Refining a minibinder against a Streptomyces CAP domain protein

The target was a CAP domain-containing protein from an unclassified Streptomyces, possibly a single domain of the full protein. Its binding site comprised an exposed strand edge flanked by helices and a loop bearing prolines and a tryptophan.

Target sequence: MNRKIAYTATLITAVAFFTSAGSCDPGAPGSSQSVLDAVNEKRVSVGCPKVKGDEKLRIAADKYVVDLHDHPEVRNKPWPHPGSDGSTAPSRISAAGFAPATNIGEIAFVDTTAKTQDQHVTDTINWWWASPPHRAAISDCAFTRAGVALVYPNNQWFTVVSFGRLQGD

Starting minibinder, 86 residues: MSFAEKNGKLAIKLPREFAEKIEKLVEEFYKENPEAAKSGKKVFEVEAEDEAVYLVLMDGWIAEEFKESVEKFFKKLREILGDPLW

Predicted starting complex, target first:
Amino acid sequence: MNRKIAYTATLITAVAFFTSAGSCDPGAPGSSQSVLDAVNEKRVSVGCPKVKGDEKLRIAADKYVVDLHDHPEVRNKPWPHPGSDGSTAPSRISAAGFAPATNIGEIAFVDTTAKTQDQHVTDTINWWWASPPHRAAISDCAFTRAGVALVYPNNQWFTVVSFGRLQGD
Amino acid sequence: MSFAEKNGKLAIKLPREFAEKIEKLVEEFYKENPEAAKSGKKVFEVEAEDEAVYLVLMDGWIAEEFKESVEKFFKKLREILGDPLW
């Protein structure tokens, strides 16, 4: 099986795509960190504290990014950030265990144009920044934490950032 | 999109610059759905503050009897906010 052969059956511990000594590959965790870094660059530019990565927010973001890919009809719903299961951004974040939260937000971007990962990150942050409600979410200084999730089917780019603040932060 | 709690209800928090358009949109909703202004059937409230406007989702916003009107409202809200991709 190609996946198992690349990771389990055809390899020594070093699969062929280890040969460049880099940690980057298509869909690698580096892309999520690049999105978080781009968000934090914008936050710093307006005087907000950087958000720290949060695993529970990442879990909530992952559920929605997979949903955007697997159930594209949700993108046609009129209300904001509907899950195919009837969930909302707050309910996904709470269900991931991010509670009690005092502040939450969520932003998404879908780009079906094939391009490099760096180009996707740049286009994603620039699109959010040009959009007043998305810029307002990135610029909300009350947020202390974020989780980034993305999927890359066929060089298409699906990204979600979930933001939050826990009581006591 | 940012969310908040206002008076025990979920609210969509938006930039203050949208307040007039959102107030007008809510006013139009109640002109088309006067029954939604009755006690226990309220759908939306708007609270404008210095730096943000809050669209408060009252208990009626998920009621089946207002489903079509609520969908129309959110379509117009998306047009006001721009084309937010999900």
């Amino acid at each position: 099986m190609n996946r198992k052969i690349a990771y389990t059956a055809t390899l020594i511990t070093a699969v062929a795509f280890f040969t460049s000594a880099g940690s980057c590959d298509p869909g690698a965790p580096g892309s999520s960190q690049s999105v978080l870094d781009a968000v934090n660059e914008k936050r710093v530019s307006v005087g907000c504290p950087k958000v720290k990565g949060d695993e529970k927010l990442r879990i909530a973001a992952d559920k929605y990014v997979v949903d955007l890919h697997d159930h594209p009809e949700v993108r046609n719903k009129p209300w904001p950030h509907p899950g195919s299961d009837g969930s909302t951004a707050p309910s996904r974040i709470s269900a991931a265990g991010f509670a009690p939260a005092t502040n939450i937000g969520e932003i998404a971007f879908v780009d079906t144009t094939a391009k490099t990962q760096d180009q996707h990150v740049t286009d994603t942050i620039n699109w959010w920044w040009a959009s007043p409600p998305h810029r307002a979410a990135i610029s909300d200084c009350a947020f202390t934490r974020a989780g980034v999730a993305l999927v890359y089917p066929n060089n298409q780019w699906f990204t979600v950032v979930s933001f939050g603040r826990l009581q006591g932060d | 999109m940012s969310f908040a709690e206002k008076n025990g209800k979920l609210a969509i928090k938006l930039p203050r610059e949208f307040a007039e358009k959102i107030e007008k949109l809510v006013e139009e909703f109640y002109k088309e759905n006067p029954e939604a202004a009755k006690s226990g059937k309220k759908v939306f409230e708007v609270e404008a503050e210095d730096e943000a406007v809050y669209l408060v989702l009252m208990d009626g916003w998920i009621a089946e009897e207002f489903k079509e009107s609520v969908e129309k409202f959110f379509k117009k809200l998306r047009e006001i906010l721009g084309d937010p991709l999900w």

Nothing was measured in an assay; all structures and effects on binding were computed.

At the start, binder Met1 and Phe3 formed backbone hydrogen bonds with target Glu106 and Ile104, while the binder's second helix lay against target Pro78, Trp79 and Pro80. Each design was made from the running best and compared with it.

Changing phenylalanine 18 to leucine, in the binder's first helix, destabilized the modelled complex. The phenyl ring had rested on target Pro132 and Pro133, whereas leucine found no lasting contact. Aromatic faces stack well on proline rings, and the smaller, branched side chain probably could not cover this pair. Phe18 stayed.

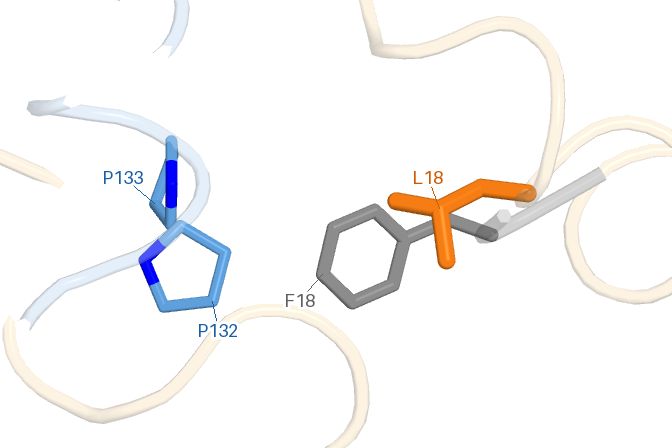
Phenylalanine 18 to leucine beside target Pro132 and Pro133, with the old side chain gray, the new one orange and target residues blue. Only one of the repeated predictions is pictured each time, with dashes for its possible hydrogen bonds; the text goes by what most predictions agree on, which may be fewer bonds.

When phenylalanine 3 in the first strand was changed to tyrosine, binding was predicted to be better. Tyrosine kept the backbone bond and the packing on target Pro90 and Ile104, though it left Ala89. Elsewhere, binder Ile12 lost target Pro80, and binder Trp86 moved from target Arg75 onto Pro78, hydrogen bonding to the backbone there and at Trp79. The benefit may therefore have been indirect. Tyr3 was carried forward.

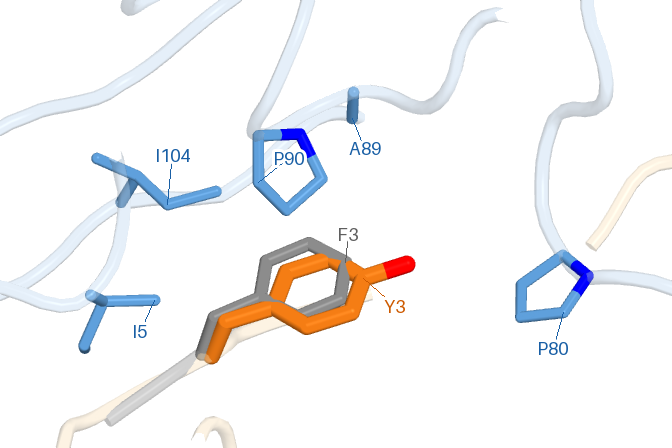
Phenylalanine 3 to tyrosine near target Ala89, Pro90 and Ile104, with the old binder laid onto the new pose.

The methionine 1 to glutamine variant performed worse than the running best in the predictions. Its backbone still bonded to target Glu106, but the packing on Pro80 disappeared, plausibly because a polar amide suits that nonpolar ring less well than methionine does. Binder Glu71 also lost target Trp79, and binder Trp86 lost target Pro78. Met1 was retained.

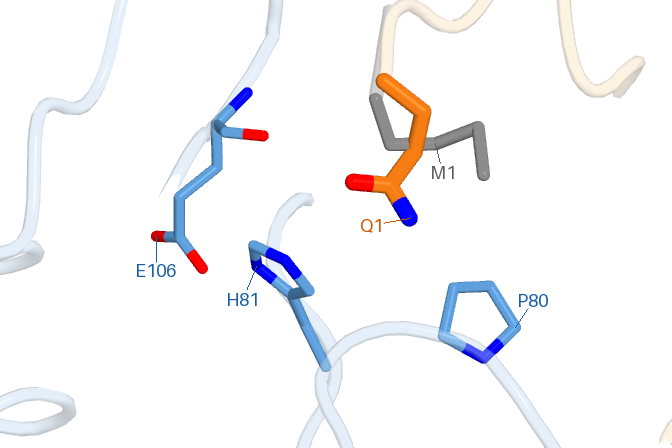
Methionine 1 to glutamine beside target Pro80, His81 and Glu106.

Together, methionine 1 to phenylalanine, leucine 10 to isoleucine and lysine 13 to serine rendered the modelled binder less sticky. Binder Phe1 preserved methionine's contacts, but in the second strand Ile10 only grazed target Pro90, and Ser13 could not replace the salt bridge to target Asp140. The binder also shifted, and its Trp86 lost its hydrogen bonds to the target loop. No single substitution could be blamed, and none was kept.

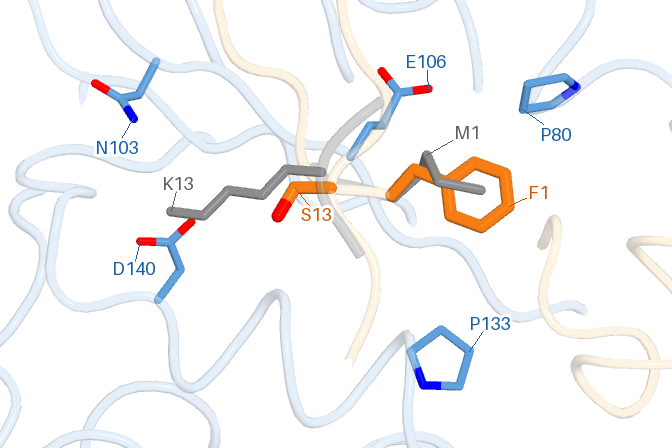
Methionine 1 to phenylalanine and lysine 13 to serine, with target Pro80, Glu106 and Asp140.

Combining tyrosine 3 to phenylalanine with arginine 78 to leucine and leucine 81 to valine, both in the second helix, compromised predicted affinity. Binder Arg78 had hydrogen bonded to the backbone of target Arg75 and Lys77; leucine, whose side chain cannot do so, lay against target Pro78 instead. Binder Val81 settled on target Pro133, and binder Phe3 traded packing on target Ile104 for Ala89. The binder shifted and its Trp86 left the target loop. Lost hydrogen bonds may have outweighed the new packing, and the set was discarded.

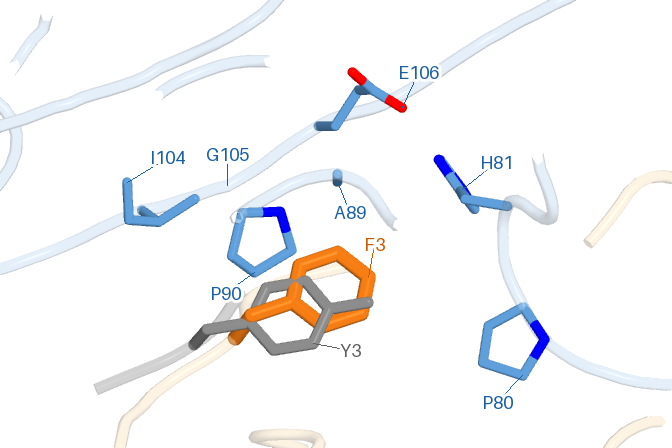
Tyrosine 3 to phenylalanine near target Ala89, Pro90 and Ile104.

Carrying glutamate 5 to tyrosine in its first strand, the binder was improved in predicted binding. Glutamate had only brushed target Thr102, while tyrosine lay against Ala101 and Thr102 and formed a backbone hydrogen bond with the latter. Tyrosine favors strands and offers a broad surface, which probably offset binder Trp86 losing target Pro78. This design became the running best.

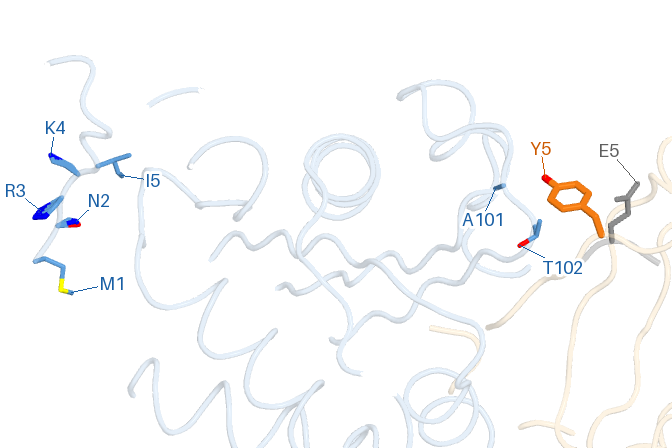
Glutamate 5 to tyrosine beside target Ala101, Thr102 and the target's amino terminus.

Changing the binder's last residue, tryptophan 86, to glycine stabilized the computed complex. A backbone hydrogen bond to target His81 gave way to glancing contacts. Its neighbor Leu85 also released target His81, but gained packing on target Leu68 and a backbone bond with Val110. Removing the bulky ring apparently let the tail settle against a target strand. Gly86 was adopted.

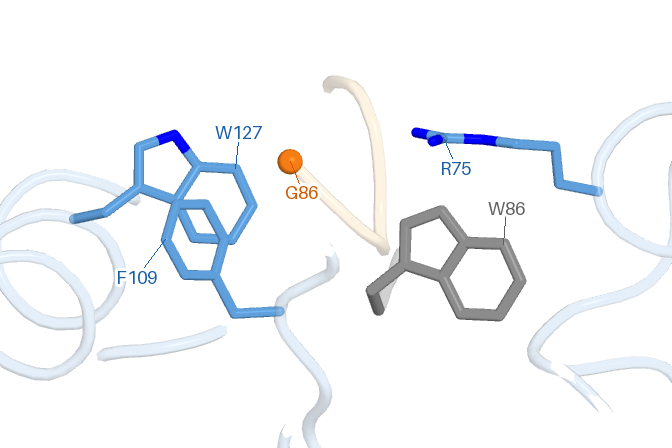
Tryptophan 86 to glycine near target Arg75, Phe109 and Trp127, with the old binder laid onto the new pose.

When tyrosine 3 to leucine, glutamate 17 to isoleucine and proline 84 to serine were made together, binding was expected to be far poorer. Binder Tyr3 had covered target Pro90 and Ile104, Glu17 in the first helix had skimmed target Pro132, and Pro84 in the tail had bonded through its backbone to target His134. The variant could not be placed reliably, so no new contacts could explain the result. It was dropped.

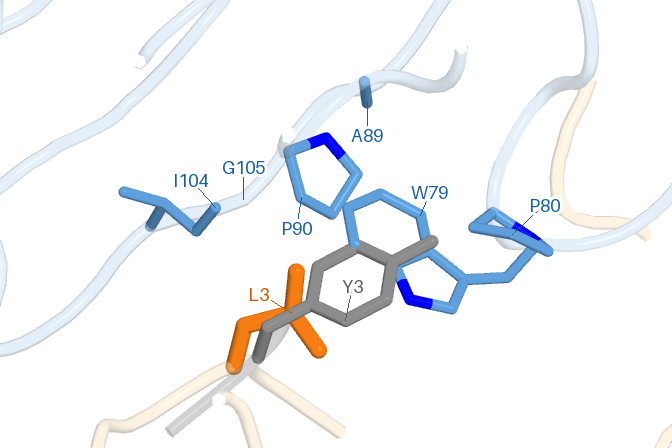
Tyrosine 3 to leucine, with target Ala89, Pro90 and Ile104.

Against the target, the methionine 1 to proline variant was predicted to perform worse than the running best. Proline kept the backbone bond to target Glu106 but touched His81 in place of Pro80. Binder Phe18 also lost target Pro132, and binder Leu85 its bond to target Val110. As with glutamine, uncovering target Pro80 probably contributed, and Met1 stayed.

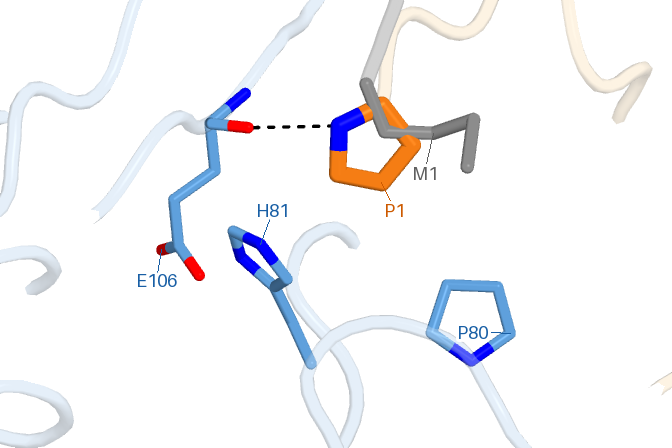
Methionine 1 to proline beside target Pro80, His81 and Glu106.

Aspartate 83 to phenylalanine, in the tail, rendered the binder far less sticky in the model. Aspartate had lightly touched target Arg75, Trp127 and His134. The new ring packed against His134, and binder Pro84 reached target Trp127, but the tail lost its backbone bonds to target His134 and Val110 and its packing on Leu68. The added bulk seemed to unseat the tail, and the substitution was rejected.

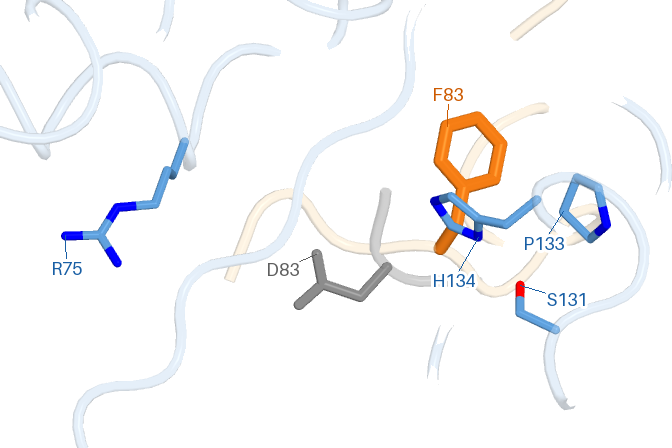
Aspartate 83 to phenylalanine near target Arg75, Pro133 and His134.

The aspartate 83 to glutamine substitution compromised computed affinity, though less severely. Glutamine held no lasting contact, and binder Lys75 left target Pro78, although binder Tyr5 and Leu85 gained contacts with target Thr102 and His81. These changes did not clearly explain the loss. Since both replacements fared worse, aspartate may have helped shape the tail, and it was kept.

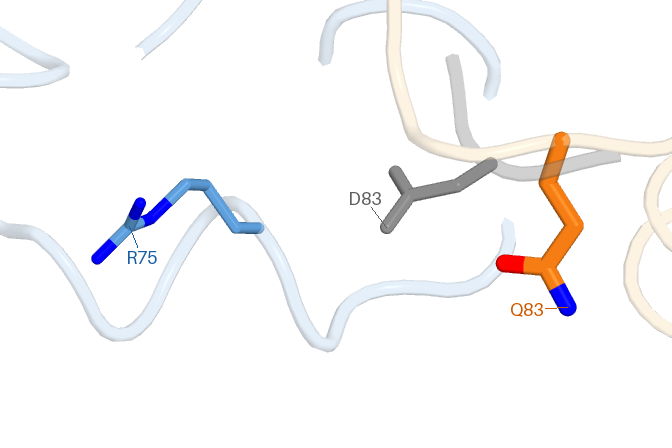
Aspartate 83 to glutamine beside target Arg75.

With tyrosine 30 to arginine, alanine 48 to valine and tryptophan 61 to tyrosine, the binder improved on the running best in modelled binding. Positions 30 and 48, in the first helix and third strand, had no persistent target contact before or after. In a binder loop, Tyr61 packed against target Trp79, which tryptophan had scarcely reached. This aromatic pairing was a plausible cause, but it was never tested alone. All three substitutions were carried forward.

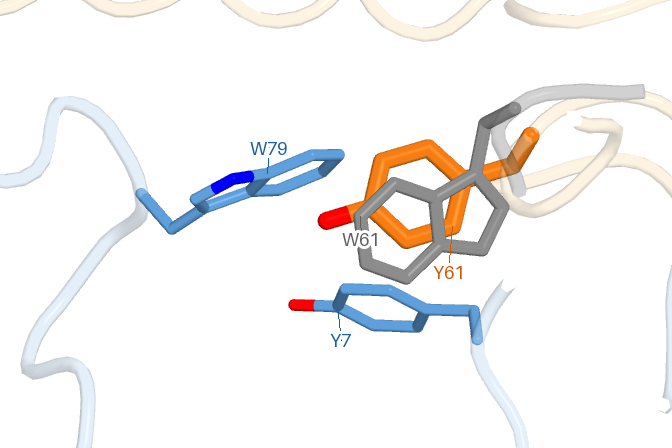
Tryptophan 61 to tyrosine near target Tyr7 and Trp79.

Changing isoleucine 62 to valine, in the same loop, left the predicted stability of the complex about the same. Neither residue engaged the target steadily, so shortening the side chain presumably cost little. The running best kept Ile62.

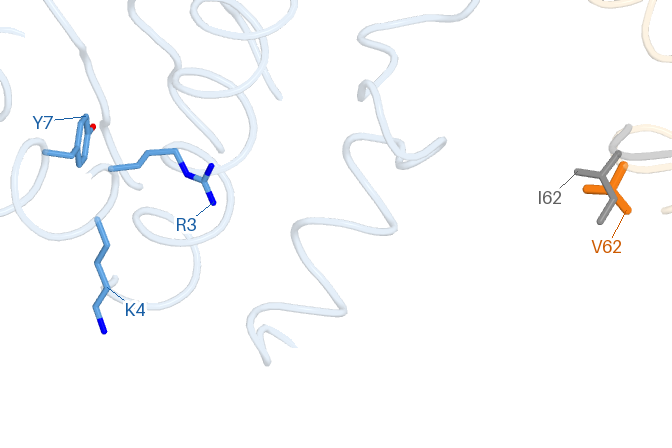
Isoleucine 62 to valine, with target Arg3, Lys4 and Tyr7.

When tyrosine 3 was changed to lysine, binding was predicted to be far poorer. No dependable placement emerged, so the lysine's contacts were unknown. A flexible, charged chain was probably a poor replacement for a ring on the nonpolar surface of target Pro90 and Ile104. Tyr3 remained.

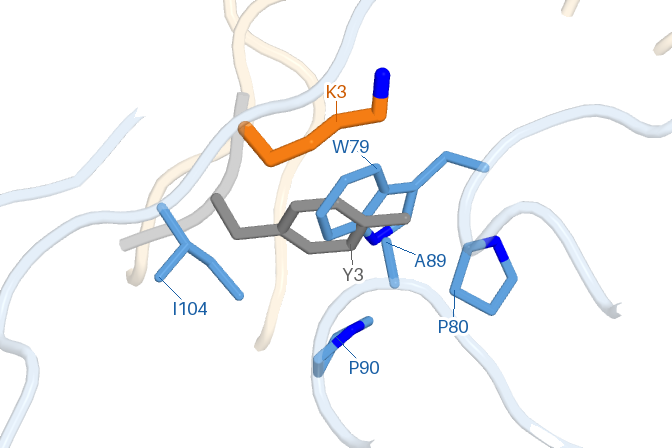
Tyrosine 3 to lysine, with target Ala89, Pro90 and Ile104.

The lysine 75 to glycine variant, altered in the second helix, performed on par with the running best in the model. Lysine had leaned on target Pro78, which glycine hardly touched. That contact seemed dispensable, perhaps because binder Glu71 and Phe74 also covered this proline. The substitution was not adopted.

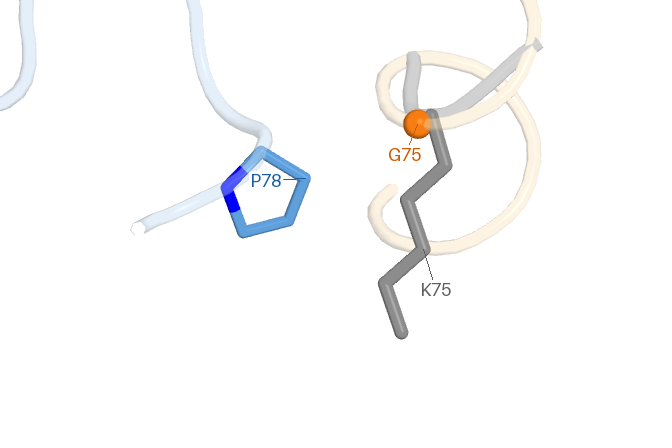
Lysine 75 to glycine beside target Pro78.

Glutamate 64 to glutamine, in the same helix, made the modelled binder neither appreciably more nor less sticky. Neither side chain maintained a target contact, suggesting that this charge mattered little to binding. Glu64 stayed.

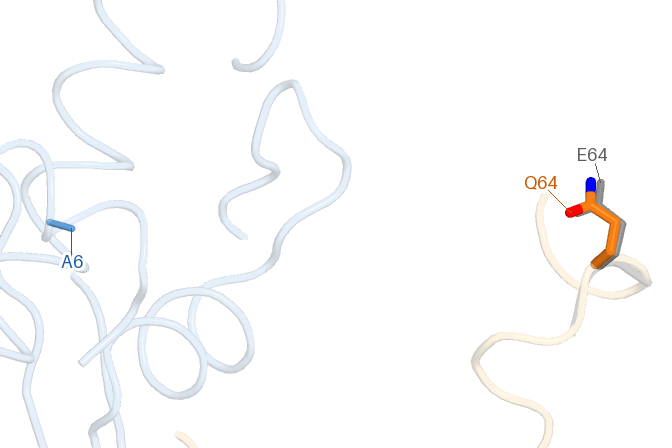
Glutamate 64 to glutamine, with target Ala6.

The tyrosine 5 to histidine substitution spared predicted affinity. Tyrosine had rested on target Thr102, whereas histidine only brushed Ala101 and Thr102. Close packing alone therefore did not explain tyrosine's advantage over glutamate; having a ring or losing the negative charge may have mattered more. Tyr5 was retained.

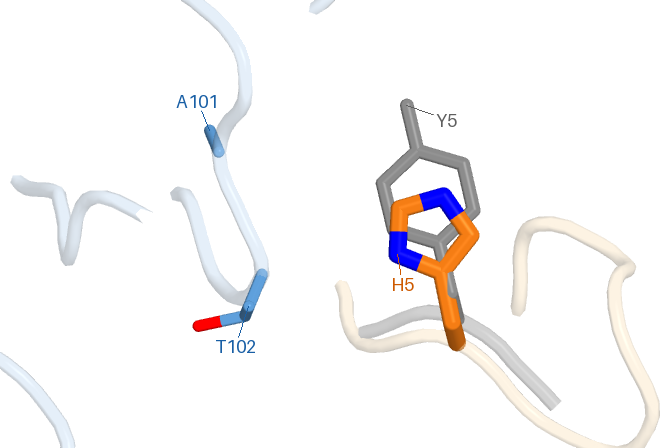
Tyrosine 5 to histidine beside target Ala101 and Thr102.

The best design overall combined phenylalanine 3 to tyrosine, glutamate 5 to tyrosine, tyrosine 30 to arginine, alanine 48 to valine, tryptophan 61 to tyrosine and tryptophan 86 to glycine. It was predicted to bind far better than the start, with a confidently modelled interface.

Final sequence: MSYAYKNGKLAIKLPREFAEKIEKLVEEFRKENPEAAKSGKKVFEVEVEDEAVYLVLMDGYIAEEFKESVEKFFKKLREILGDPLG

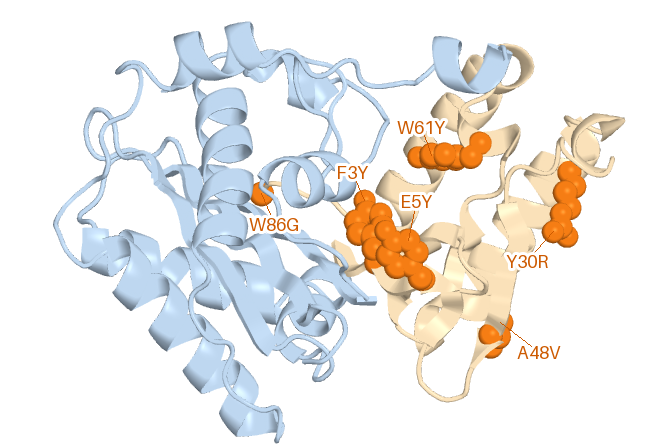
The final complex, with the target pale blue, the binder pale orange and side chains that differ from the start as orange spheres.

The predictions favored a binder strand paired with target Ile104 and Glu106, presenting methionine at position 1 to target Pro80, an aromatic ring, preferably tyrosine, at 3 to target Pro90 and Ile104, and tyrosine or histidine at 5 near target Thr102. They also favored aromatic cover for the target's rings, with binder Phe18 on target Pro132 and Pro133, and binder Tyr61 and Phe74 around target Trp79. Binder Lys13 and Arg78 supplied positive partners for target Asp140 and the loop backbone, although neither was tested alone.

In the tail, the predictions favored aspartate at 83 and glycine at 86, with the backbones of binder Pro84 and Leu85 bonded to target His134 and Val110. They disfavored lysine at position 3, glutamine or proline at 1, leucine at 18, and added bulk in the tail that gained packing at the expense of those backbone hydrogen bonds.